User: The target is a LytTR family DNA-binding domain-containing protein from Lactobacillus, and the binder is a nanobody.

Target sequence: MIPVKYQDIYSLEVASRETNIYTENQQFSYHDRLSNMKANLPNYFIEASRSAIFNFNYIDHLELLDNWLIDVVLTNNYRIQISRRNIRNLKERLGI

Starting nanobody: EVQLVESGGGLVQAGGSLRLSCVASGITLSNYPMAWYRQPPGNERDWVATILKRGTFYADSVKGRFTVSRDNAKNTLYLQMNSLEPEDTATYYCWDFGNPIWGQGTLVTVSS

In silico complex, binder last:
């Protein structure tokens, strides 16, 4: 069982055979793979890359980088790089 | 329970202005991504504008004419529409990406 409510999760990142779960001010290691957890995440989570998923409710702003890349900055100041293959999905999810 | 209620629509002449409001209850809008969409008669819903905690984005068709904003004290999202054109005629909806429930919308009719 995940030790926090989904709505309090800012991001999830791959860490070896575990998943790091980040909240506003804390980090937890969870003994499951991100790929397995992905199916159970509420629809307000967006895949950033094969190794990272984030909660779009906590987007502070987007940073447009060279070569049409995008970073998402969350309200806890954590920065998430969006992989090229996920940029279209990010734009579609935010309506942009 | 989250509720979003749009208002401020009406009949306006081309070139005119109108301000739409979206009042939320059950959530605090100040930090959450929000959007305006519109559905022209007989057509699909189209994206109009998105507001993040910091940053706004607009569809090309409304850029420079429409401004999205929010008033945290009133828990209200606004859409200021200037230089209205007949093709802006639509039912306008606000949208909470975290609680994807459509309200009744507010009808805007722009006459020539």
């Amino acid at each position: 069982m995940i030790p926090v409510k989904y709505q309090d999760i800012y991001s999830l990142e791959v860490a070896s055979r575990e998943t790091n779960i980040y909240t506003e001010n804390q980090q937890f290691s969870y003994h499951d793979r991100l790929s397995n957890m992905k199916a159970n995440l509420p629809n307000y989570f967006i895949e950033a890359s094969r190794s990272a998923i984030f909660n779009f409710n906590y987007i502070d702003h987007l940073e447009l980088l060279d070569n049409w890349l995008i970073d998402v900055v969350l309200t806890n100041n954590y920065r998430i790089q969006i992989s090229r293959r996920n940029i279209r999905n990010l734009k579609e999810r935010l309506g942009i | 329970e989250v509720q979003l209620v749009e208002s401020g629509g009406g009949l306006v002449q081309a070139g005119g202005s109108l301000r739409l409001s979206c009042v939320a209850s059950g959530i605090t809008l100040s930090n959450y991504p929000m959007a305006w969409y519109r559905q022209p008669p007989g057509n699909e819903r189209d994206w109009v504008a998105t507001i993040l905690k910091r940053g706004t984005f607009y569809a090309d068709s409304v850029k420079g004419r429409f401004t999205v904003s929010r008033d945290n004290a009133k828990n209200t999202l606004y859409l200021q529409m200037n230089s209205l054109e007949p093709e802006d005629t639509a039912t306008y909806y606000c949208w909470d990406f975290g609680n994807p429930i459509w309200g009744q919308g507010t009808l805007v009719t722009v006459s020539s």

Where is the site?

Advisor: It centers on target residues Phe56 to Leu62, a loop running into a strand, and Arg93 to Ile96, a helix end and its tail. All structures and outcomes here come from computation, not measurement. Numbering is sequential along each chain, with no antibody scheme.

User: In the first round, does R54G loosen the nanobody's hold?

Advisor: Yes, the predicted hold is far weaker. Arg54, in CDR2, forms a salt bridge and a backbone hydrogen bond with target Asp60, and hydrogen-bonds to target His61. With glycine, no reliable pose emerges, suggesting that the side chain helps anchor the loop.

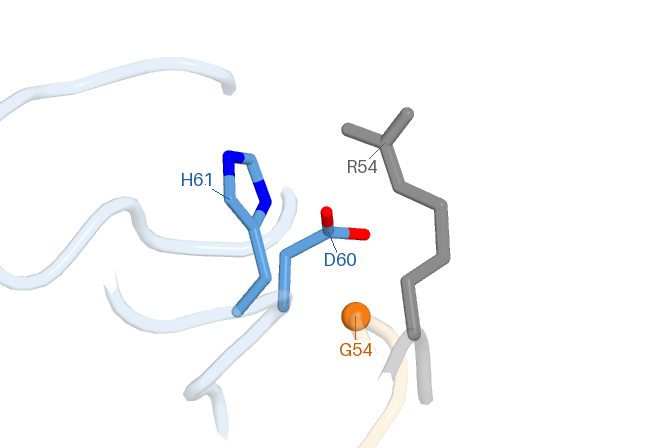
R54G beside target Asp60 and His61, with the old side chain gray, the new one orange and target residues blue. Here and below, any dashes link polar atoms that lie close in one sampled model; only those that persist from model to model count as bonds in the text.

User: What does L52G do to the strength of the complex?

Advisor: It is predicted to weaken it greatly. Leu52, in CDR2, rests against target Ile59, His61 and Leu62. Glycine removes that hydrophobic bulk, which may be why the binder's placement becomes uncertain.

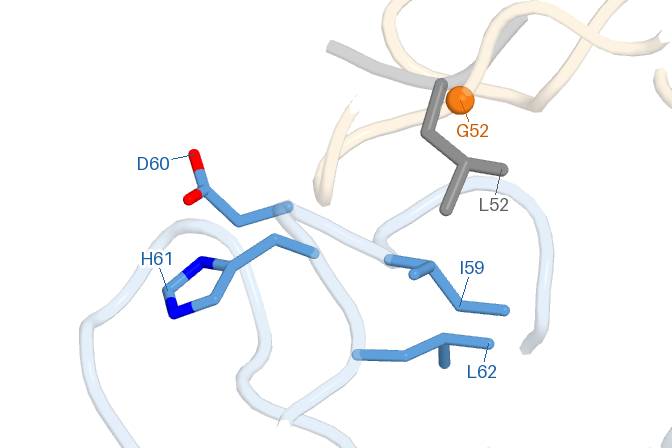
L52G beside target Ile59, Asp60, His61 and Leu62.

User: Is G98Y likely to harm binding?

Advisor: Yes, it is predicted to be harmful. Gly98, in CDR3, only grazes target Phe56 and Asn57, while tyrosine lies against Asn57. That contact does not explain the decline.

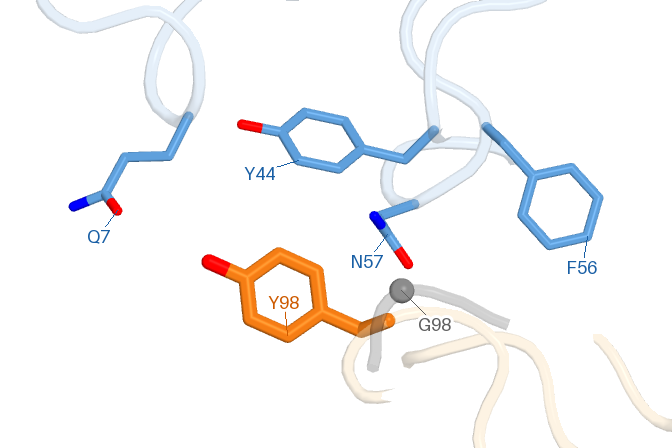
G98Y near target Tyr44, Phe56 and Asn57.

User: So if I introduce K53G, does binding go down?

Advisor: No, predicted binding goes up, making this the current lead. Lys53, in CDR2, leans on target Asp60, whereas Gly53 forms backbone-to-backbone hydrogen bonds with target Ile59 and Asp60. Binder Arg54 and Gly55 gain backbone bonds to Asp60 too, and binder Leu52 reaches target Leu94, though framework Trp47 loses its hydrogen bond to target Gly95. Glycine's flexibility probably lets the loop settle against the strand.

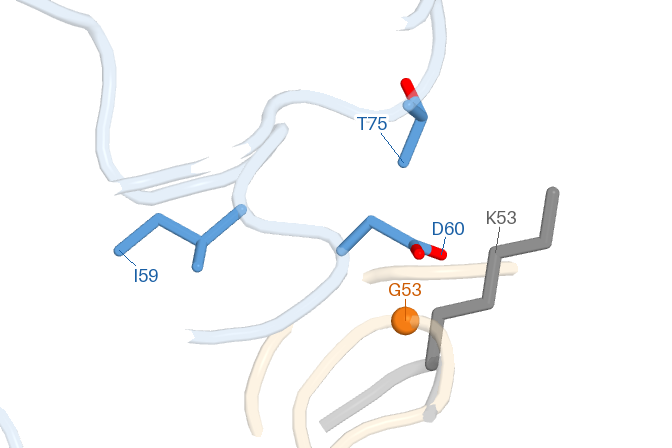
K53G near target Ile59, Asp60 and Thr75.

User: Classify Y32I with G53D as affinity-enhancing, affinity-reducing or neutral.

Advisor: Strongly affinity-reducing, as modelled. In the current lead, CDR1's Tyr32 touches target Asn57 and Gly53 bonds to the target backbone; the variant has no dependable pose. Aspartate might repel target Asp60, but the two edits' effects cannot be separated.

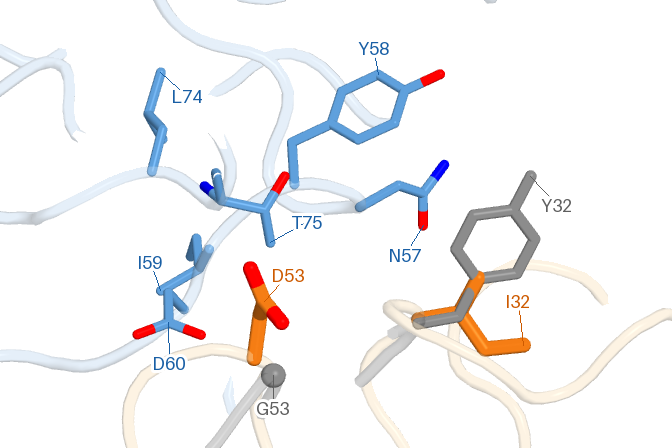
Y32I and G53D near target Asn57, Ile59 and Asp60.

User: Is G55S with F97T enhancing, neutral or detrimental to affinity?

Advisor: Highly detrimental, by prediction. Gly55 bonds to the backbone of target Asp60, and CDR3's Phe97 sits against target Phe56 and Leu94. The variant cannot be placed reliably, and either edit could be responsible.

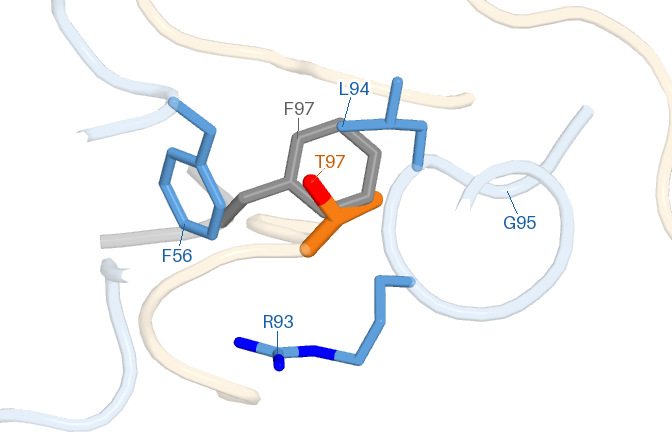
F97T near target Phe56, Arg93 and Leu94.

User: Does F57I reduce how well the binder holds on?

Advisor: No, the predicted hold becomes firmer, and F57I joins K53G in the current lead. At this CDR2 position, both phenylalanine and isoleucine contact target Leu62 and Ile96, while binder Leu52 loses touch with target Leu94. The smaller, branched side chain may fit this aliphatic patch better, though the contacts alone do not explain the gain.

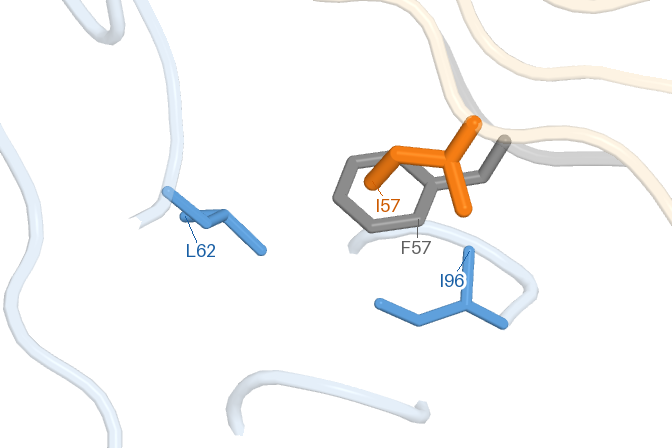
F57I beside target Leu62 and Ile96.

User: What does L52N do to the complex's strength?

Advisor: It weakens it sharply in the prediction. Leucine's contacts with target Ile59, His61 and Leu62 give way to an uncertain pose. Asparagine is similar in size but polar, so bulk alone seems insufficient.

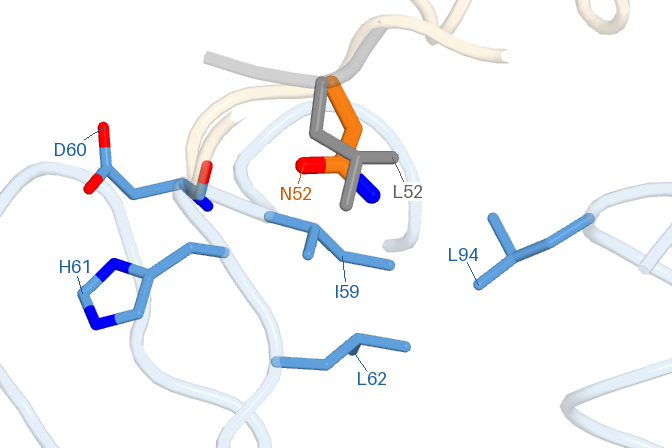
L52N near target Ile59, His61, Leu62 and Leu94.

User: Is I57P likely to be harmful?

Advisor: Yes, it is expected to be very harmful. Ile57 touches target Leu62 and Ile96, but proline keeps only Ile96. Its ring also restricts the backbone, which may distort CDR2.

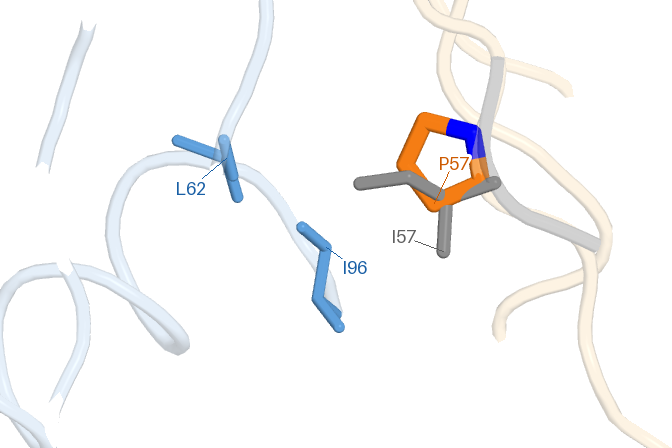
I57P beside target Leu62 and Ile96.

User: If I introduce G55A, does binding drop?

Advisor: Yes, computed binding drops steeply. CDR2's Gly55 bonds to the backbone of target Asp60, and alanine leaves no trustworthy pose. The turn may need backbone angles that glycine adopts most easily.

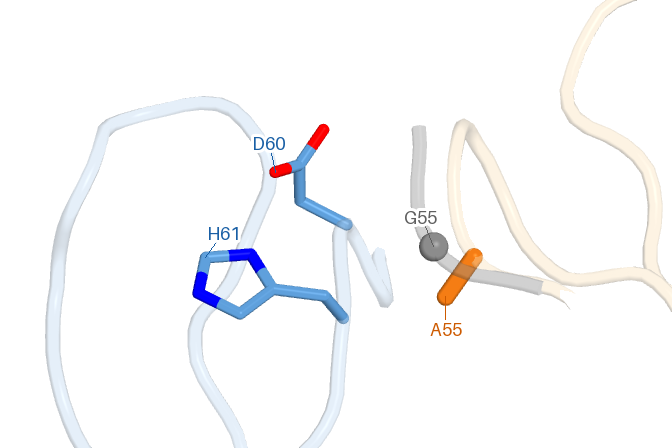
G55A near target Asp60 and His61.

User: Is the L52F variant affinity-enhancing, affinity-reducing or neutral?

Advisor: Markedly affinity-reducing, by prediction. On the target, phenylalanine keeps Ile59 and Leu62, loses His61 and adds Asp60 and Leu94. Binder Thr50 loses its hydrogen bond to the backbone of target Leu94, and binder Ile57 leaves target Leu62. The larger ring seems to displace its neighbors.

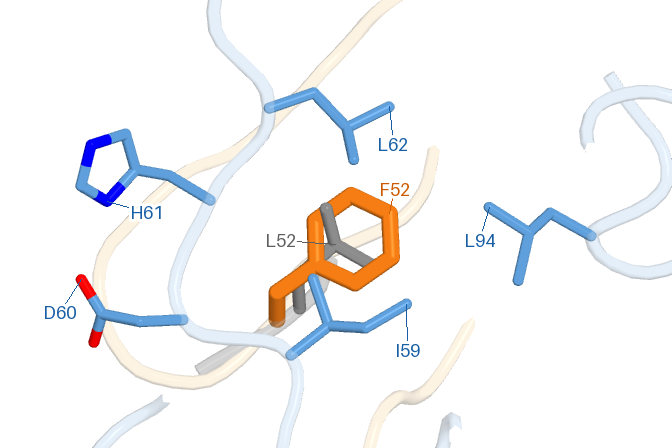
L52F near target Ile59, Asp60, His61, Leu62 and Leu94.

User: Classify the effect of P33F with G55P on interface affinity.

Advisor: Severely detrimental, as computed. CDR1's Pro33 lies against target Phe56 and Asn57, and Gly55 bonds to target Asp60; with both replaced, the pose is unresolved. That fits a need for glycine at binder position 55, but this round isolates neither edit.

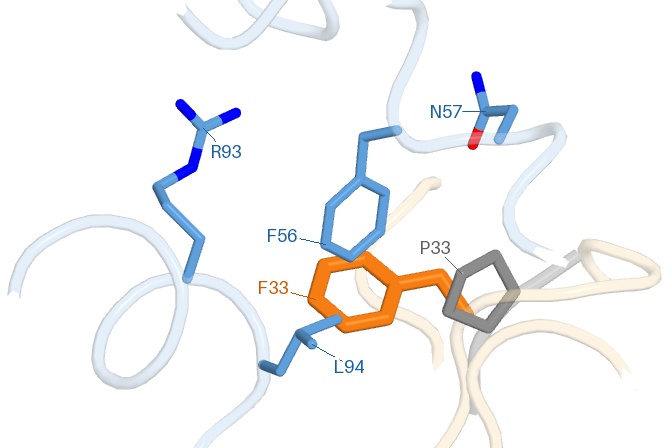
P33F near target Phe56, Asn57, Arg93 and Leu94.

User: Does R54L reduce the binder's hold?

Advisor: Yes, the modelled hold is greatly reduced. Arg54 grips target Asp60 through backbone hydrogen bonds, packing and a salt bridge, while leucine yields no convincing pose. Taken with R54G, this suggests that the positive charge matters.

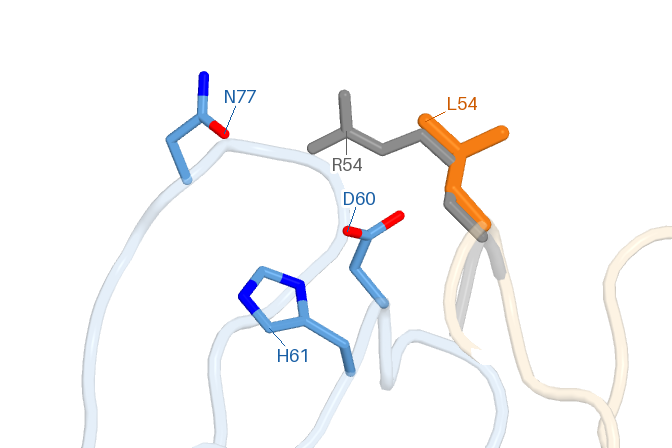
R54L near target Asp60, His61 and Asn77.

User: What does L52R do to the strength of the complex?

Advisor: The predicted complex is far weaker. Leucine's fit against target Ile59, His61 and Leu62 is replaced by no clear arrangement. A long, charged side chain probably suits this largely nonpolar spot poorly.

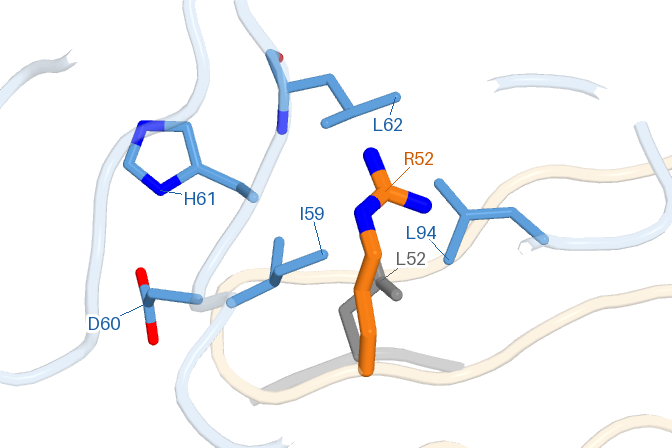
L52R near target Ile59, Asp60, His61 and Leu62.

User: Is L52V likely to hurt binding?

Advisor: Yes, it is predicted to hurt badly, leaving the pose in doubt. Valine is hydrophobic but shorter and branched nearer the backbone, so it may not span target Ile59, His61 and Leu62 as leucine does.

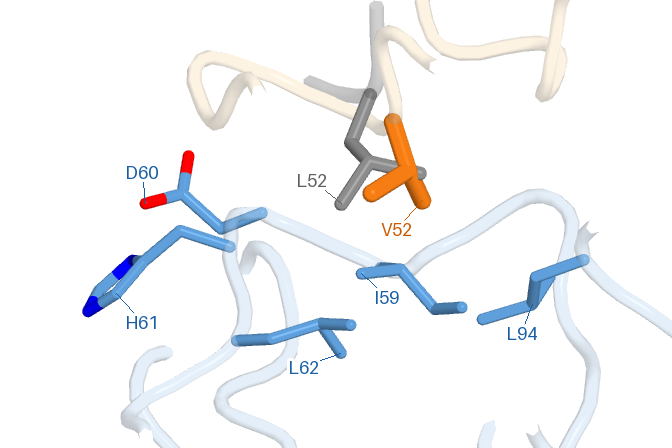
L52V near target Ile59, His61 and Leu62.

User: So with G55I, does binding go down?

Advisor: Yes, predicted binding falls a long way. Where glycine bonds to the backbone of target Asp60, isoleucine gives no reliable placement. As with alanine, the turn may not accommodate a side chain.

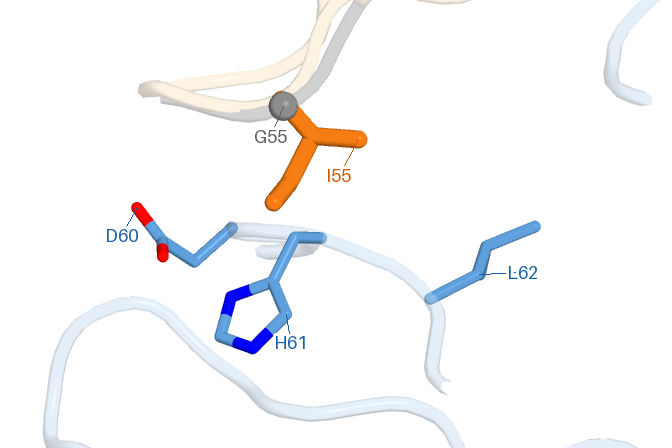
G55I near target Asp60, His61 and Leu62.

User: Classify Y32F with F97G as affinity-enhancing, affinity-reducing or neutral.

Advisor: Strongly affinity-enhancing in the prediction, so both edits enter the current lead. Phe32 touches target Asn57 just as tyrosine does. Gly97 trades phenylalanine's contacts with target Phe56 and Leu94 for a backbone hydrogen bond to target Arg93. Binder Trp95 now bonds to that arginine's backbone, framework Tyr37 meets target Gly95, and binder Thr50 presses against target Leu94.

In exchange, binder Leu52 leaves target Ile59, and binder Arg54 and Gly55 each lose a backbone bond to target Asp60. Removing the ring may let CDR3 approach the helix, but neither edit is tested alone.

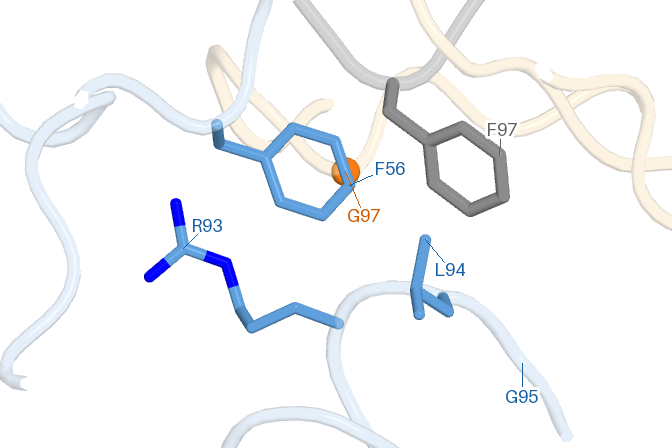
F97G near target Phe56, Arg93, Leu94 and Gly95.

User: Which design is best overall?

Advisor: The one carrying Y32F, K53G, F57I and F97G. It is predicted to bind far better than the start, with a confidently modelled interface.

Its sequence: EVQLVESGGGLVQAGGSLRLSCVASGITLSNFPMAWYRQPPGNERDWVATILGRGTIYADSVKGRFTVSRDNAKNTLYLQMNSLEPEDTATYYCWDGGNPIWGQGTLVTVSS

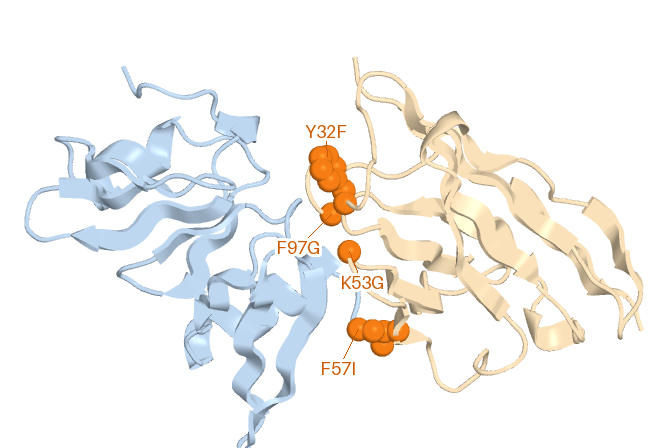
The final complex, with the target pale blue, the binder pale orange and side chains that differ from the start as orange spheres.

User: What does this target want from a binder?

Advisor: The predictions favor close backbone contact in two places. At target Ile59 to His61, they favor a CDR2 with flexible Gly53, positively charged Arg54 facing target Asp60, and medium-sized, hydrophobic Leu52. At target Arg93 and Leu94, they favor hydrogen bonds from binder Thr50, Trp95, Gly97 and Gly98, the last also bonding to the backbone of target Tyr44. Gly97 is supported only together with Phe32.

Around these, binder Phe32 and Pro33 cover target Asn57, and the framework aromatics Tyr37 and Trp47 cover the target's tail. Isoleucine is favored over phenylalanine or proline at binder position 57, although it is not among the final design's contacts.

The predictions argue against making the binder's Leu52 smaller, polar, charged or aromatic, removing the charge of Arg54, giving Gly55 a side chain, or replacing Gly98 with tyrosine.